User: How can a nanobody cover exposed leucines on a helix while satisfying the charged residues around them? My target is a VRR-NUC domain-containing protein from Bacteroidales.

Target: MNEKLLERKLREAIKKLGGKALKFSSPYETGYPDRLILMPGGRTYWAELKTTGKKPTEKQLLRQLELRSLGFVSEVIDSIGTLNNFLMRLENERE

Starting nanobody: DVQLVESGGGLVQPGGSLRLSCAASGRTSSLIAMGWFRQAPGKEREFIGAIFVDSGNTYYALSEKGRFTISRDNSKNTLYLQMNSLRPEDTAVYYCAALSSEDLGASNSPYWGQGTLVTVSS

Predicted starting complex, target first:
Amino acid sequence: MNEKLLERKLREAIKKLGGKALKFSSPYETGYPDRLILMPGGRTYWAELKTTGKKPTEKQLLRQLELRSLGFVSEVIDSIGTLNNFLMRLENERE
Amino acid sequence: DVQLVESGGGLVQPGGSLRLSCAASGRTSSLIAMGWFRQAPGKEREFIGAIFVDSGNTYYALSEKGRFTISRDNSKNTLYLQMNSLRPEDTAVYYCAALSSEDLGASNSPYWGQGTLVTVSS
């Protein structure tokens, strides 16, 4: 599964859930996940999209550690399986 | 599961040194990174730095001023934090954290230790 297809599936699924999946870029710090997901109820989620079989860089892994330590949901999405797991989490957290 | 146990905390005078340890056990074969955090009373948890298991590369928080050094003994799955020139503002509970490759698509990472208290006081 290539990254562009995963991005499209993510964005469409988030829209159906009433949210927005935005591209994120930090001008001063590298490695943050490339998607910021905004959901109803003021919820914020992070996703790093990768083509299946590609590994996150060390900087991207560092940001996973940091974001999770702050209490954010942040995941690496590199397949339909990981995409579905992420979407299920977001759906289960809707109230 | 990965279990993390910190040790080496205690009372030290300003200007002193301490070395903290974090022993990892359990399913350690998939560990990709280990790191140190601290939480001072009344403050949020603060990232200190991390080391990557395979490369040995270390990364420190931008606020880190070079008094702390992170290292790891791969044969013992033990992470270290060498703290020098300690100041009262370094008083905190120090936490070890670990990131596993198997948990990158899961919300239950990182793994956390219970913490070890460092008190810097005259």

Reply: All structures and binding effects here are predictions, not measurements, and may be mistaken. Numbering is sequential along each chain, not by an antibody scheme. Mutations are in the binder, and each mutant is compared with the parent sequence, the best design so far.

User: What do F52V, D103R, A106L and S107G do together?

Reply: F52 in CDR2 rests against target E58, L61 and L62. In CDR3, the D103 and A106 backbones hydrogen-bond to target R68, and S107 to target R89. The predicted effect is strongly negative. No reliable pose emerges, so contacts cannot explain it.

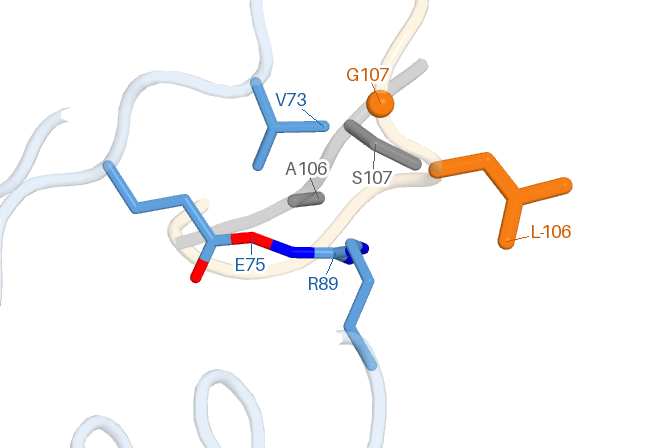
S107G and A106L overlaid on the parent pose near target V73, E75 and R89, with old side chains gray, new ones orange and target residues blue. The close-ups each come from a single predicted structure, whose polar contacts are dashed; the description keeps to bonds found in a majority of the models.

User: And F52T alone?

Reply: Replacing the ring that covers target E58, L61 and L62 is predicted to be very damaging. Threonine misses L61, and framework F37 and F47 lose leucine contacts, suggesting poorer hydrophobic burial.

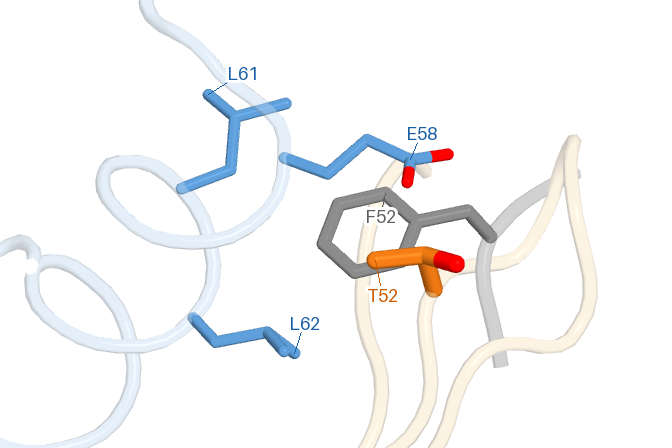
F52T beside target E58, L61 and L62.

User: What about A106S?

Reply: A106 bonds to target R68 through its backbone. The predicted effect is positive, and A106S is carried forward. That bond persists and binder S109 gains two to R68, so serine may help arrange the loop around the arginine.

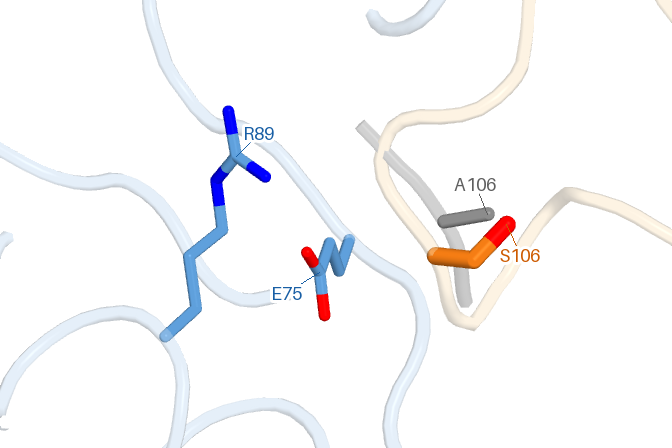
A106S with target E75 and R89.

User: How does S101E fare?

Reply: S101 in CDR3 has no lasting target contact. The mutation is predicted to be damaging. Glutamate finds no steady partner, while binder S106 and S109 lose their bonds to target R68, perhaps through loop rearrangement.

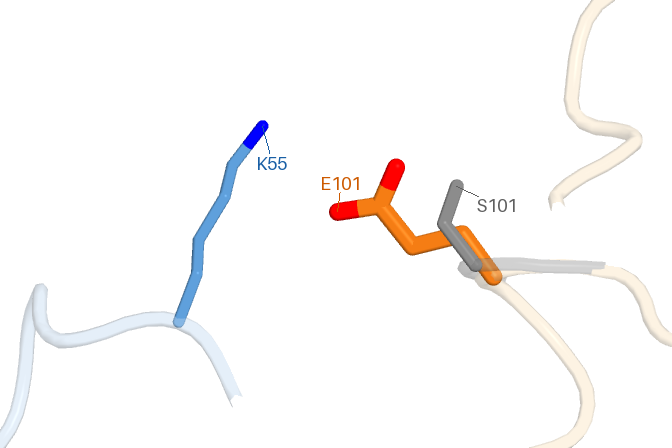
S101E with target K55.

User: What of S55G, N57V, D103T and S106M?

Reply: S55 and N57 in CDR2 hydrogen-bond to target E58, and the D103 and S106 backbones to target R68. The predicted effect is sharply negative. Removing donors beside a carboxylate may contribute, but there is no dependable pose to check.

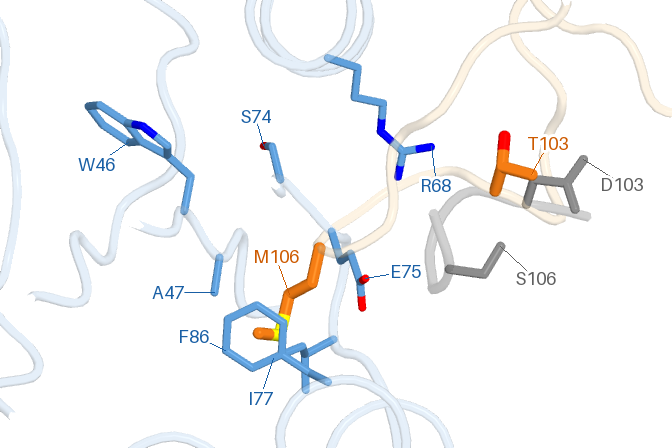
S106M and D103T overlaid on the parent pose near target R68, S74 and E75.

User: And F52V, S106R, S107G and S109A?

Reply: F52 covers target E58, L61 and L62; S106 and S109 bond to target R68, and S107 to target R89. This mutant is predicted to be damaging. V52 misses L61, G107 and A109 only graze the target, and the R106 backbone bonds to R89. Lost packing and bonding may both matter.

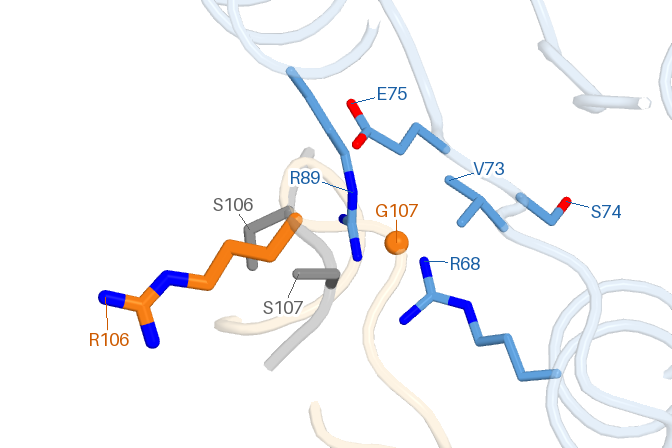
S107G and S106R near target R68, E75 and R89.

User: What happens with I32A, N57S, S101E and S107Q?

Reply: I32 in CDR1 touches target L61, N57 bonds to target E58, S107 bonds to target R89, and S101 is unpartnered. The set is predicted to be advantageous, and all four enter the parent sequence. A32 retains L61, S57 only brushes E58, and E101 forms a salt bridge with target K55. Q107 lies against target V73 and R89, bonding to E75 and the S74 backbone. These polar contacts plausibly help, though no mutation can be credited individually.

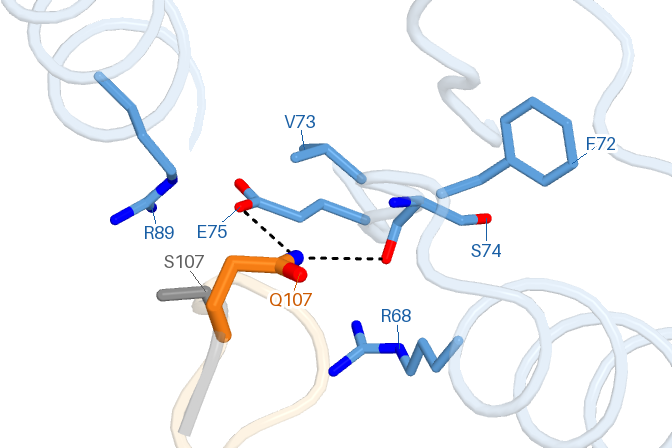
S107Q among target V73, S74, E75 and R89.

User: How about F52K, Y59L, A97R and E101Y?

Reply: F52 covers target E58, L61 and L62, Y59 touches L62, A97 grazes target L65, and E101 pairs with target K55. The predicted effect is strongly negative. R97 bonds to target S69 and Y101 reaches L61, but the salt bridge disappears, K52 misses L62, and framework F37 and F47 lose leucine contacts. Charges probably suit this greasy patch poorly.

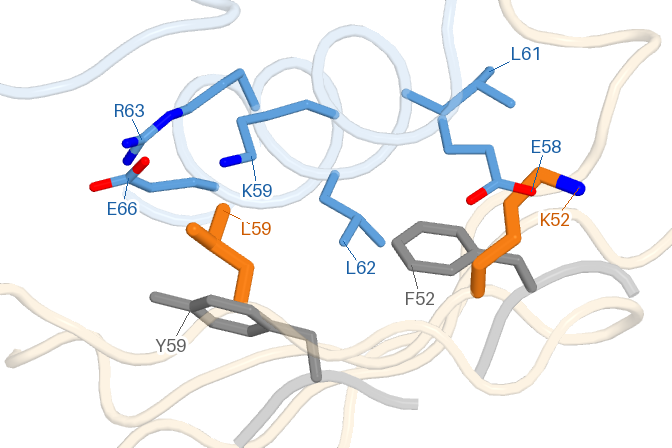
F52K and Y59L near target E58, L61, L62 and R63.

User: What does P110M do?

Reply: P110 in CDR3 sits against target L65 and R68. The swap is predicted to be highly damaging. Methionine adds target S69, but binder S106 loses its R68 bond, and Q107 loses target V73 and S74. Proline's rigidity may support this particular loop arrangement.

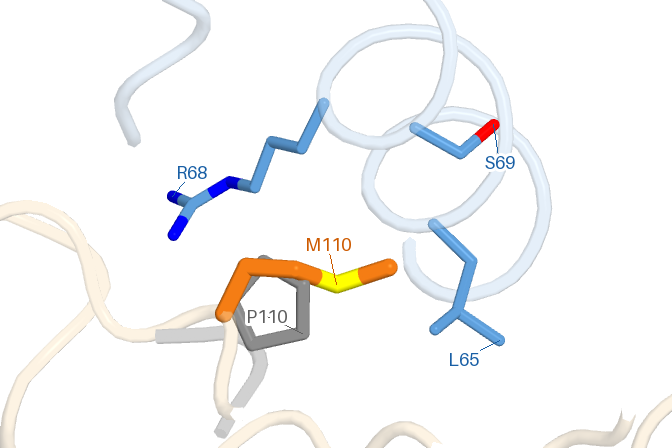
P110M against target L65, R68 and S69.

User: And S57N, E101D, G105S and S106A?

Reply: S57 brushes target E58, E101 pairs with target K55, G105 skims the target around V76, and S106 bonds to target R68. The predicted effect is negative. N57 bonds to E58 and S105 to target V76 and R89, while A106 keeps the backbone bond. However, the shorter D101 misses K55 and binder F47 loses packing, possibly outweighing those gains.

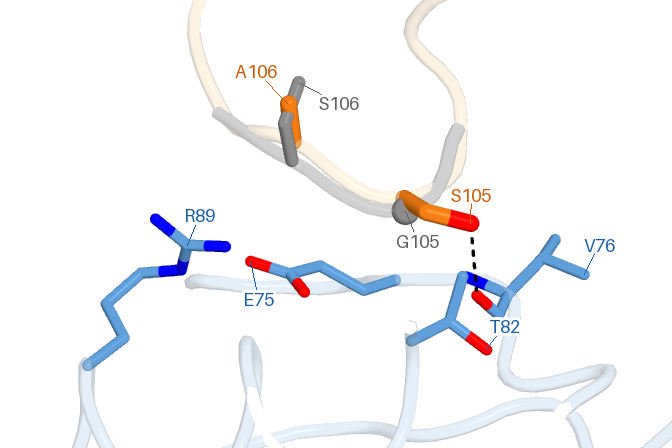
G105S and S106A near target E75, V76, T82 and R89.

User: What about Y59I?

Reply: Y59 in CDR2 leans on target L62. Isoleucine is predicted to be very damaging. It still touches L62, but binder F47, L99 and S109 lose contacts with target L65, L61 and R68, respectively. The cost seems indirect, perhaps from a branched side chain replacing a flat ring.

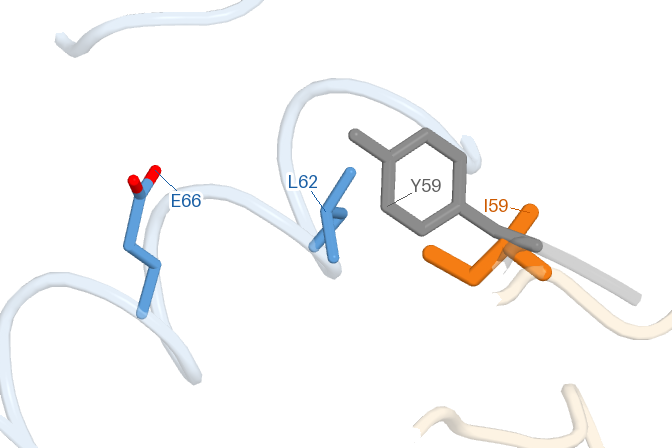
Y59I beside target L62 and E66.

User: And F52H?

Reply: F52 spans target E58, L61 and L62. The predicted effect is strongly negative. Histidine misses L62, and framework F37 and F47 lose their leucine contacts. A smaller, more polar ring probably covers this patch less well.

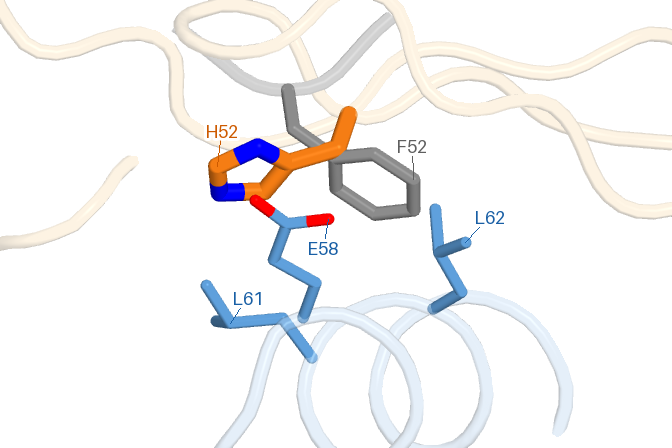
F52H beside target E58, L61 and L62.

User: How do A32L, D54S, Q107G and P110I fare?

Reply: A32 touches target L61, D54 has no steady partner, Q107 engages target V73 to E75 and R89, and P110 meets target L65 and R68. The combination is predicted to be damaging. L32 keeps L61 and G107 makes backbone bonds, but I110 and S106 lose R68. Reduced packing may contribute, with no single cause isolated.

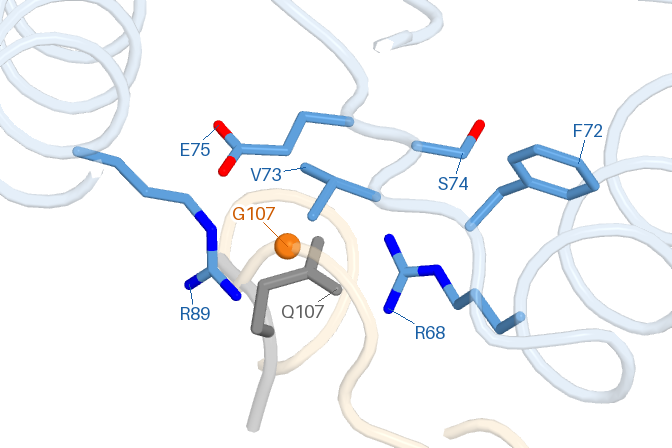
Q107G near target R68, S74 and E75.

User: What about N108Y?

Reply: N108 in CDR3 makes no persistent target contact. The mutation is predicted to be tolerated, with essentially no change, and is not kept. Tyrosine also finds no partner, which probably explains the indifference.

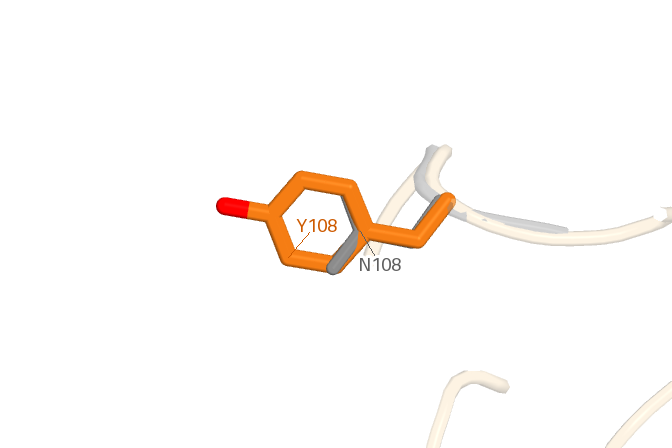
N108Y, with no target residue close enough to draw.

User: And A33I, Q107G, N108Y and P110M?

Reply: A33 and N108 lack steady contacts, Q107 engages target V73 to E75 and R89, and P110 meets target L65 and R68. The predicted effect is positive, and all four are carried forward. The pose shifts: I33 covers target L61, L62 and L65, while binder F52 leaves L61. Y108 nestles against target P56, L61 and V76, its backbone bonding to R68. M110 spans target L65, R68 and S69, and G107 makes little contact. Since neither N108Y nor P110M helps alone, the mutations probably cooperate to bury more hydrophobic surface.

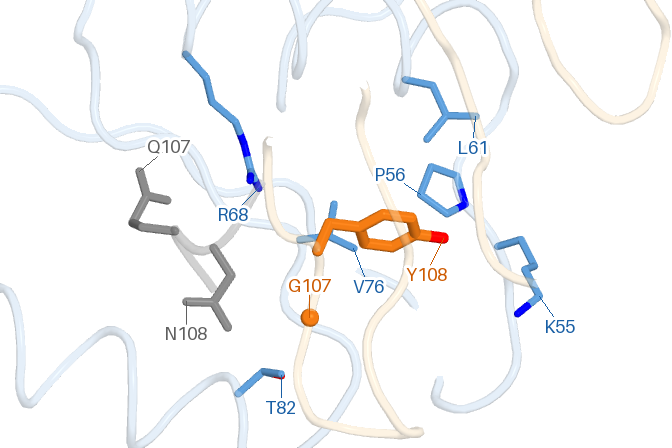
Q107G and N108Y near target P56, L61, R68 and V76, with the old binder overlaid on the new pose.

User: What of A32N, G35S, S57G and G107Y?

Reply: A32 touches target L61, while G35 grazes target L65, S57 target E58, and G107 target V76 and T82. The predicted effect is negative. Y107 reaches target T82 and N85, but polar N32 and S35 meet leucines, and binder F47 loses target E66. Burying polar groups against hydrocarbon may be costly.

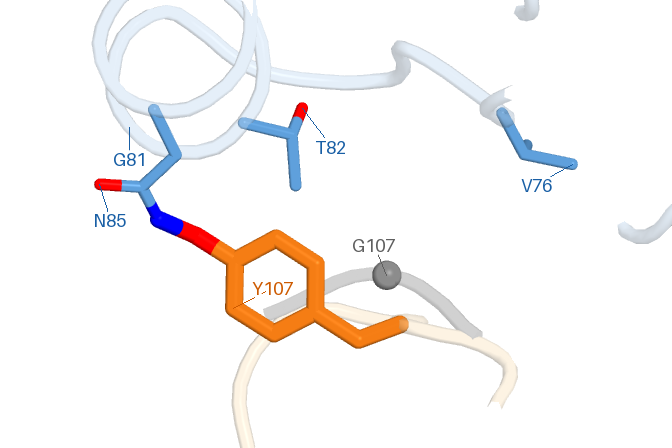
G107Y near target V76, G81, T82 and N85.

User: What does F52V do in this parent sequence?

Reply: F52 now touches target E58 and L62. Valine is predicted to be tolerated, with about the same result, so F52 stays. V52 retains only E58, to which binder S57 and Y59 gain hydrogen bonds. With binder I33 and Y108 covering target L61, the ring may matter less.

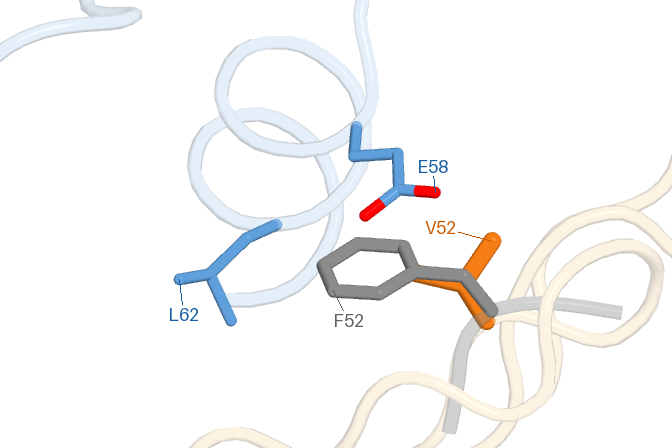
F52V beside target E58 and L62.

User: Which design is best overall?

Reply: The one carrying I32A, A33I, N57S, S101E, A106S, S107G, N108Y and P110M, which is predicted to be far better than the start.

Final sequence: DVQLVESGGGLVQPGGSLRLSCAASGRTSSLAIMGWFRQAPGKEREFIGAIFVDSGSTYYALSEKGRFTISRDNSKNTLYLQMNSLRPEDTAVYYCAALSEEDLGSGYSMYWGQGTLVTVSS

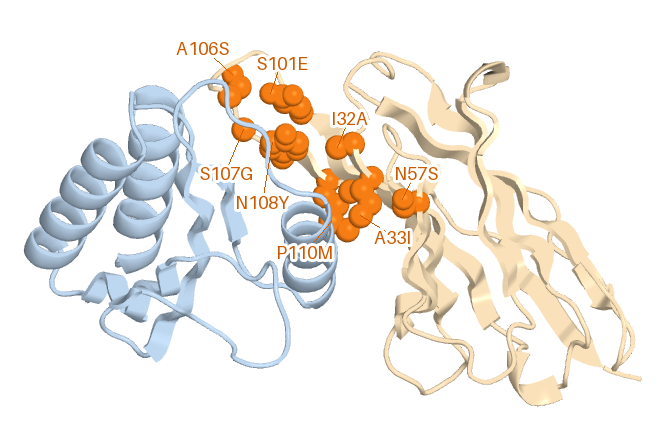
The final complex, with the target pale blue, the binder pale orange and side chains that differ from the start as orange spheres.

User: What does this target want from a binder?

Reply: The predictions favor hydrophobic and aromatic cover over target L61, L62 and L65, supplied by binder I33, F37, F47, F52, Y59, Y108 and M110. Around it, they favor polar partners: the S55 hydroxyl for target E58, the long acidic E101 for target K55, and CDR3 backbone bonds to target R68 and S79.

They disfavor charged or polar replacements at binder position 52, isoleucine at 59, and loop changes that sacrifice bonds to target R68. Context matters: binder E101, Y108 and M110 appear in improved designs only alongside other mutations, so each is best judged with its neighbors.